Q: What is the target, and where does the binder sit?

A: It is the double-psi beta-barrel domain of an RlpA-like protein. The binder, a nanobody, faces a site made mostly of loops, with contributions from strands and helices. Every structure and binding outcome here is computed rather than measured.

Q: I number both chains sequentially, without an antibody scheme.

The target sequence is: MNVLATSFADPADVAAFKRCKAKGKSDMACFKVGDNGIGKWGHNTAQEHTPMCALPRDVWKKAGKKGGDKVRVWRDNRSVVGILGDTMPLTANIKNGAGIDLNPAFAKALGFKPPFLTPVNWEWYTDVN

The starting nanobody is: QVQLVESGGGPVEAGGSLRLSCAASGRTSSIKAMAWFRQAPGKEREFLSVLRLGTGTTSIADSVKGRFTMSRDPAKITVYLQMNGLKPEDTAVYYCAADSSKFSTDVYYAEEYDDWGQGTQVTVSS

Modelled complex:
Amino acid sequence: MNVLATSFADPADVAAFKRCKAKGKSDMACFKVGDNGIGKWGHNTAQEHTPMCALPRDVWKKAGKKGGDKVRVWRDNRSVVGILGDTMPLTANIKNGAGIDLNPAFAKALGFKPPFLTPVNWEWYTDVN
Amino acid sequence: QVQLVESGGGPVEAGGSLRLSCAASGRTSSIKAMAWFRQAPGKEREFLSVLRLGTGTTSIADSVKGRFTMSRDPAKITVYLQMNGLKPEDTAVYYCAADSSKFSTDVYYAEEYDDWGQGTQVTVSS
Repeated sequence: MNVLATSFADPADVAAFKRCKAKGKSDMACFKVGDNGIGKWGHNTAQEHTPMCALPRDVWKKAGKKGGDKVRVWRDNRSVVGILGDTMPLTANIKNGAGIDLNPAFAKALGFKPPFLTPVNWEWYTDVN
Repeated sequence: QVQLVESGGGPVEAGGSLRLSCAASGRTSSIKAMAWFRQAPGKEREFLSVLRLGTGTTSIADSVKGRFTMSRDPAKITVYLQMNGLKPEDTAVYYCAADSSKFSTDVYYAEEYDDWGQGTQVTVSS
């Protein structure tokens, strides 16, 4: 899948993040603006050190996937496996056109600095061994 | 998982009032918005109201504005629908729903909600 990866799917959340950063707070502290940072399946996705992502509701439902299922994201010479930890709205309702949302750990492992909206490839990841 | 339980439905005379309750339990920390929908026989589910838990703001469908109000218990994940001036056309099953989506969304669409109560019947007699 080739999609736009984002830290914030709503432009209002980008503005809130920037206002929070202007107060001298860390990226991690400001990353959860707009909600409490708790994902659909209970993970604190904004504060986890494990790479976690959100995918559109229709995407993970059509694939028969759920929280805990693995996702590989890559661009250039970096490839990272993380887990599905949250849901985005239906694809048609995502304001910035993003196809995947990356938590701070996922973004750091891929070399992305919030805020971002940038192309990546991703796939469902299954251990073959 | 999130469980939603509606209560407070039943028979009521036209012009009367009812207050519906919806209590959420289970993994409630993931809930971002709670909503009321209704479904009359042979019709699609109709959006009535939504309360966004992060801001406390509500939106009410034009069809019931002025008669229905939505509120929450500040100490709990419990929401209410106060229904005044009830009419026979308000007869329907009333559903509570919860949205755990990460971002702001168009919460007026039933398809955005993954968690639903079993519904409570409201029957308005003339």

How do they meet?

A: The binder's CDR1 lies along the target loop from D35 to G42, while CDR3 reaches target R57, D101 and the stretch from T87 to N93. Each trial is built on and compared with the reference, the best design so far.

Q: The first trial makes S101D, S104T and T105I in CDR3. S101 hydrogen-bonds to target R57 and rests on P89, S104 has no lasting contact, and T105 grazes P89 and N93. Is this worth synthesizing for tighter binding?

A: No, it is predicted to bind far worse. No reliable binding pose emerges. Aspartate might seem a natural partner for R57, but binder D99, E112 and D114 already engage it, so another acid may be unwelcome. The three mutations cannot be separated.

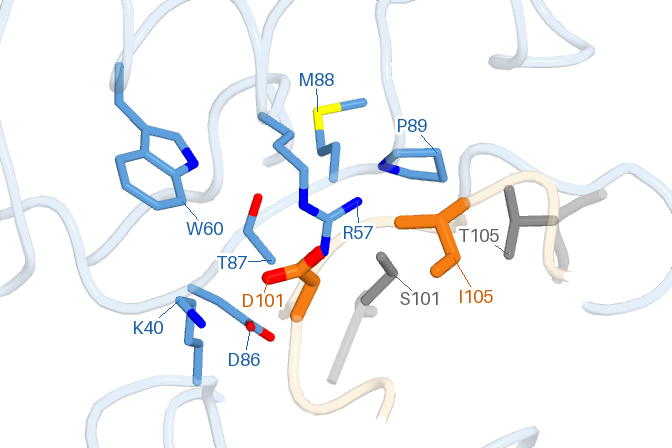
S101D and T105I, overlaid on the earlier pose near target R57 and P89, with old side chains gray, new ones orange and target residues blue. These views use one predicted model apiece and draw its polar contacts as dashes; the text goes by what most predictions agree on, which may be fewer bonds.

Q: K32, in CDR1, touches target D35 and hydrogen-bonds to N36 and the I38 backbone. In CDR3, S100 lies against K40, while K102 touches D101 and pairs backbones with T87. If I introduce K32R, S100H and K102R, does binding go down?

A: No, predicted binding goes up, and this becomes the reference. R32 keeps the I38 bond and forms salt bridges with target D35 and D86. R102 keeps the T87 pairing, bridges to D35 and D101, and touches F31. H100 stays against K40. Arginine's broad charged tip plausibly suits these clustered acids, though no mutation earns individual credit.

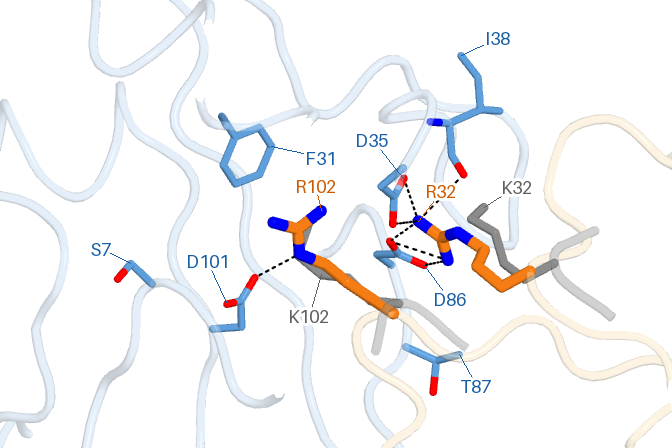
K32R and K102R near target F31, D35, D86 and D101.

Q: Take R102N and T105S. R102 has those salt bridges, and T105 now leans on target K95. Do you estimate that binding improves, suffers or holds?

A: It is expected to suffer badly, and the complex cannot be modelled with confidence. Asparagine is short and neutral, so losing the charge beside target D35 and D101 is a reasonable suspect, although T105S may contribute.

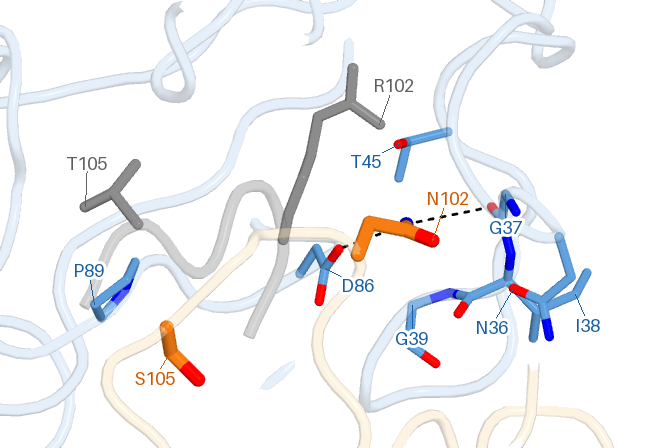
R102N and T105S, with target N36, I38, D86 and P89.

Q: Suppose someone swaps in R27Y, R52F and G54I. R27, in CDR1, lies on target W41 and bonds to its backbone. In CDR2, R52 has no regular partner and G54 skims G34. Is that an upgrade?

A: No, a large predicted downgrade, with no dependable pose. Replacing two arginines and a glycine with bulky, largely nonpolar residues may fit this charged surface poorly.

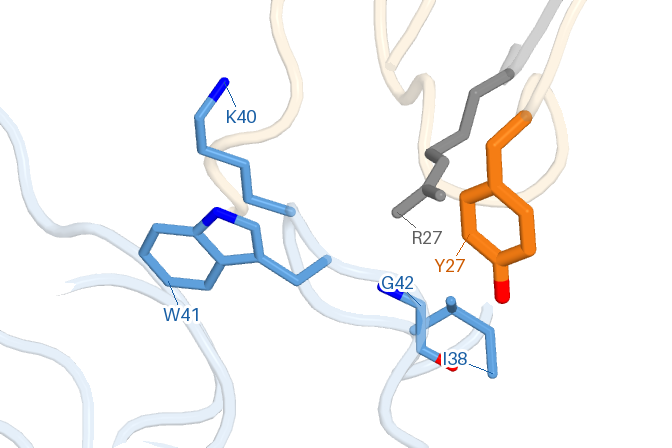
R27Y beside target K40, W41 and G42.

Q: S30, in CDR1, sits against target I38. Would S30N be worth making?

A: No, the prediction is much weaker binding, without a trustworthy pose. As the sole mutation, it accounts for the drop. Perhaps the space beside the target loop is too tight for an amide, or serine helps shape CDR1.

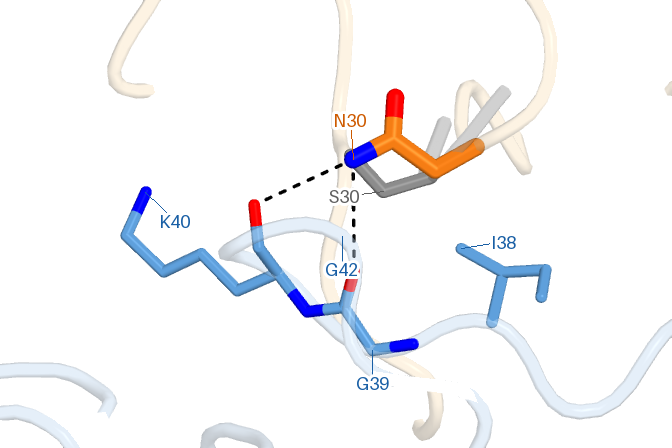
S30N near target I38, G39 and K40.

Q: G54 still only skims target G34, and Y109, in CDR3, rests on N93. Does binding fall with G54S and Y109F?

A: No, it rises in the prediction, and both mutations enter the reference. S54 still brushes G34, and F109 rests on N93 without the tyrosine hydroxyl. These unchanged contacts do not explain the gain.

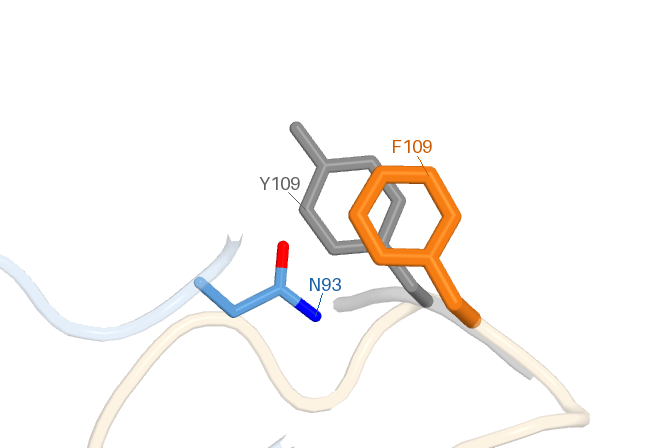
Y109F next to target N93.

Q: S101 bonds to target R57 and touches P89. What is your estimate for S101T?

A: It is predicted to maintain binding, so the reference stands. Threonine keeps the hydroxyl and both contacts, and also reaches target M88. However, binder D99 loses its bridge to R57, and F103 leaves M88 and P89. The gains and losses may cancel.

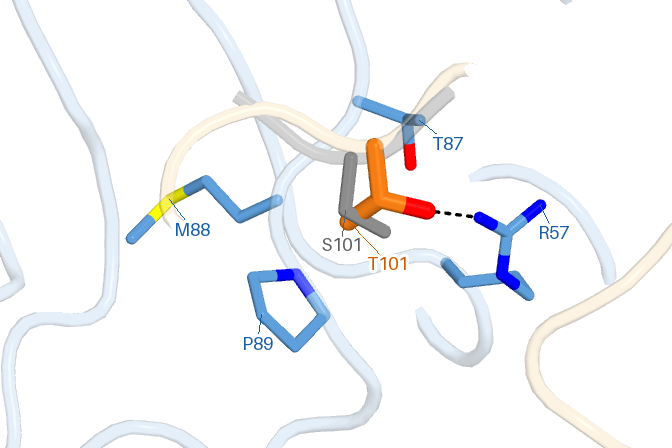
S101T among target R57, M88 and P89.

Q: In CDR3, D99 forms a salt bridge with target R57, and T105 lies on P89. Would D99R with T105K be an upgrade?

A: No, a predicted downgrade. R99 only grazes P89, and K105 lies against target K95. Binder E111 picks up R57, L90 and N93, but S30 and F103 lose packing. Both mutations bring positive charge toward basic target residues, which probably hurts.

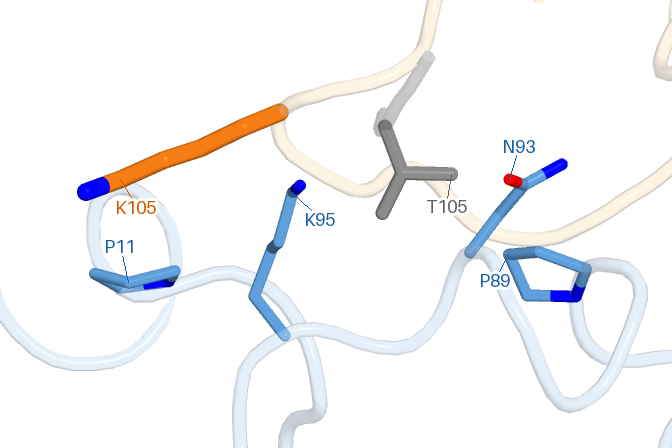
T105K near target P89, N93 and K95.

Q: S29, in CDR1, hydrogen-bonds to target N36 through its backbone. Is S29D worth synthesizing?

A: Probably not; predicted binding looks unchanged, and serine stays. D29 makes the same bond, presumably because a backbone contact depends little on the side chain.

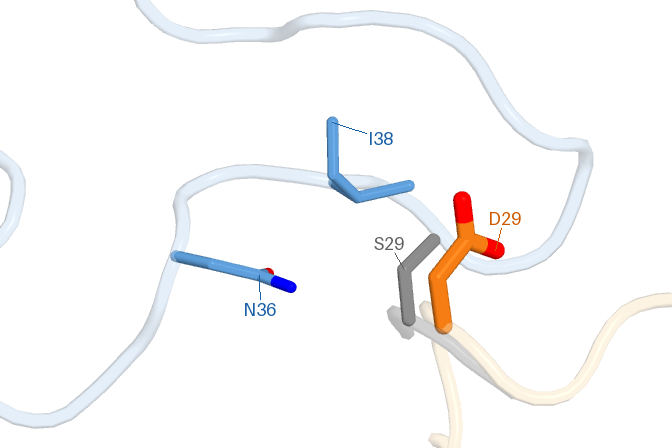
S29D beside target N36 and I38.

Q: R27 rests on target W41, and S30 on I38 and K40. If I introduce R27T and S30Q, does binding go down?

A: Yes, modelled binding drops sharply. T27 has no persistent contact, and Q30 trades I38 for G42 while keeping K40. Binder D106 newly touches N93. The result echoes S30N, suggesting that position 30 dislikes larger amides, though R27T may share responsibility.

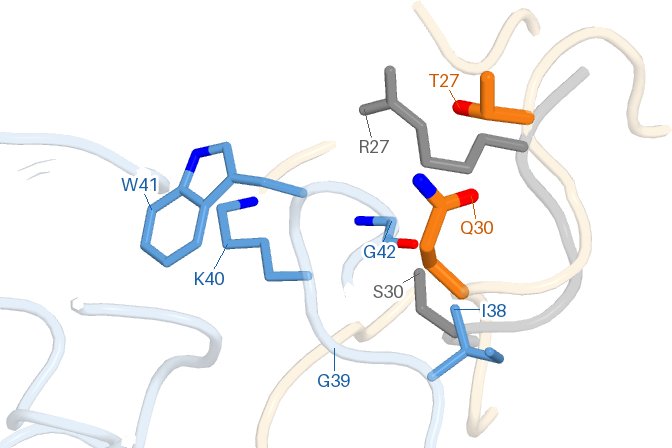
R27T and S30Q along target I38, K40, W41 and G42.

Q: R27 lies on target W41, and R32 holds D35, D86 and the I38 backbone. E112, in CDR3, bridges to R57, hydrogen-bonds to R57, L90 and N93, and packs against P89 and L90. How do you expect R27G, R32F and E112Q to affect binding?

A: They are predicted to impair it severely, leaving no convincing pose. Phenylalanine cannot pair with the acids, and glutamine keeps glutamate's shape without its charge. Losing salt bridges in both loops is the probable cause, though the glycine could matter too.

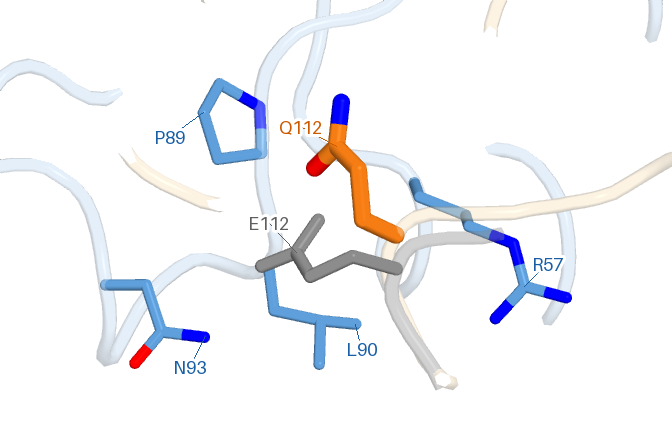
E112Q among target R57, P89, L90 and N93.

Q: Y108, in CDR3, makes no consistent contact with the target. Is swapping in Y108G an upgrade?

A: Yes, a predicted upgrade, and the new reference. G108 makes no regular contact either, and binder R27 even leaves target W41, so that packing appears dispensable. Glycine might let CDR3 bend more comfortably, but the contacts offer no explanation.

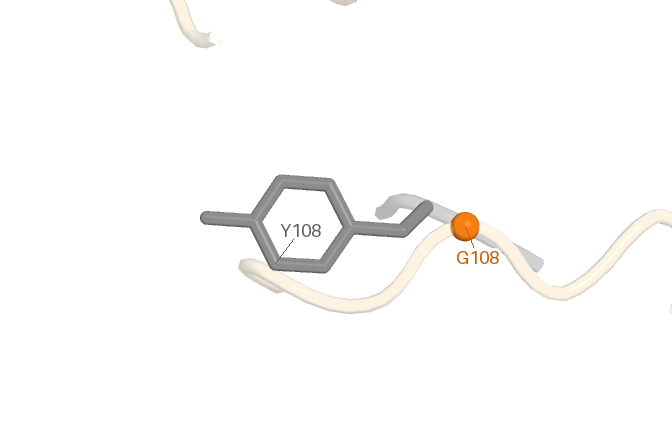
Y108G, with no target residue close enough to draw.

Q: Within CDR3, H100 lies against target K40, S104 has no steady partner, and V107 touches N93. Is a variant with H100S, S104L and V107P worth making?

A: No, it is predicted to bind more weakly. S100 still meets K40, L104 merely brushes P89 and N93, and P107 loses its hold on N93. Binder F103 slips off target F8 and D101, and S30 off I38. The mutations may together reshape CDR3.

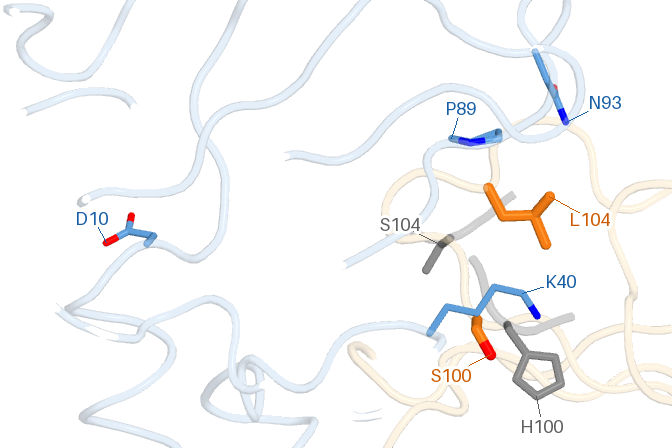
H100S and S104L, with target K40, P89 and N93.

Q: R32 bridges to target D35 and D86 and bonds to the I38 backbone. D114, in CDR3, bridges to K40 and R57. Does binding go down with R32D and D114W?

A: Yes, steeply in the prediction, and no credible pose remains. Aspartate would face two acids, while tryptophan puts neutral bulk between two bases. Either could be enough to disrupt the fit.

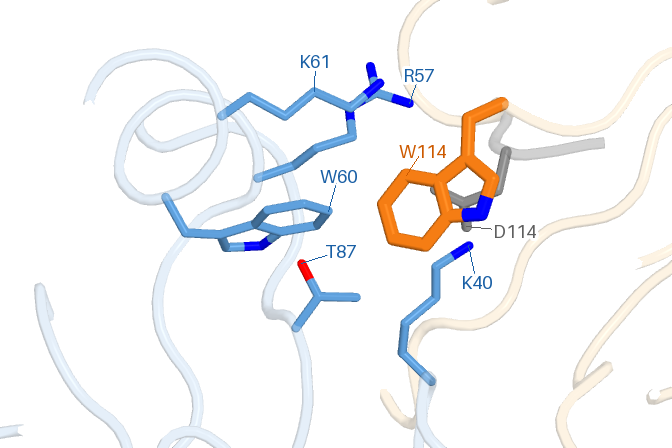
D114W near target K40, R57 and K61.

Q: R102 touches target F31 and bonds to its backbone, pairs with the T87 backbone, and bridges to D101. S104 still lacks a partner. What do you estimate for R102K with S104P?

A: Computed binding improves, and both are carried forward. K102 gives up F31 but keeps the T87 pairing and D101 bridge, while P104 makes no steady contact. Binder R52 gains a salt bridge with target D13, and F103 reaches D10. Proline may stiffen CDR3 favorably, though its effect is not isolated. Position 102 evidently accepts either long, basic side chain.

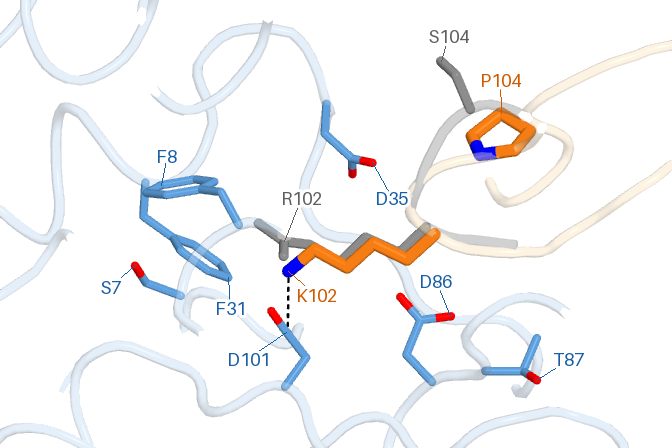
R102K and S104P, with target F31, T87 and D101.

Q: Which design is best overall?

A: This last reference, which has a confidently modelled interface and is predicted to bind far better than the start. It carries K32R, G54S, S100H, S104P, Y108G and Y109F, with lysine restored at 102.

Its sequence is: QVQLVESGGGPVEAGGSLRLSCAASGRTSSIRAMAWFRQAPGKEREFLSVLRLSTGTTSIADSVKGRFTMSRDPAKITVYLQMNGLKPEDTAVYYCAADHSKFPTDVGFAEEYDDWGQGTQVTVSS

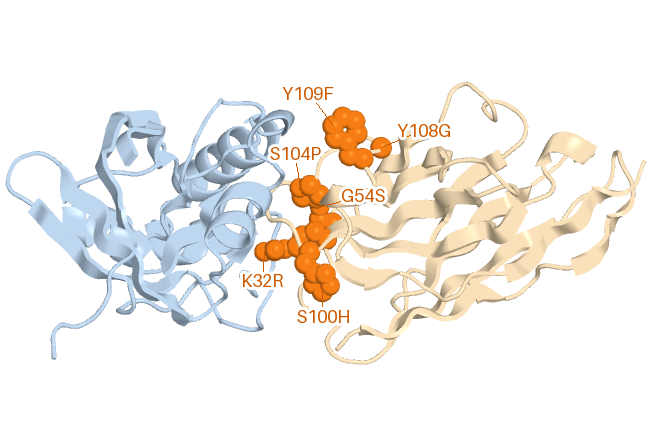
The final complex, with the target pale blue, the binder pale orange and side chains that differ from the start as orange spheres.

Q: What does this target want from a binder?

A: The predictions favor matching its charged patches. On the binder, that means R32 for target D35 and D86, lysine or arginine at 102 for target D101, and R52 for D10 and D13. Binder D99, E112 and D114 surround target R57, with D114 also reaching K40.

Among the uncharged positions, they favor serine at 30, a small hydroxyl side chain at 101, and F103 against target F8, A9 and D10. Backbone bonds from binder 29 and 102 help secure the loops. Glycine at 108, and possibly proline at 104, seem to help without touching the target.

They disfavor amides at 30 and variants that remove or reverse the paired charges, although those charge changes always come with other mutations, so each one's share is uncertain.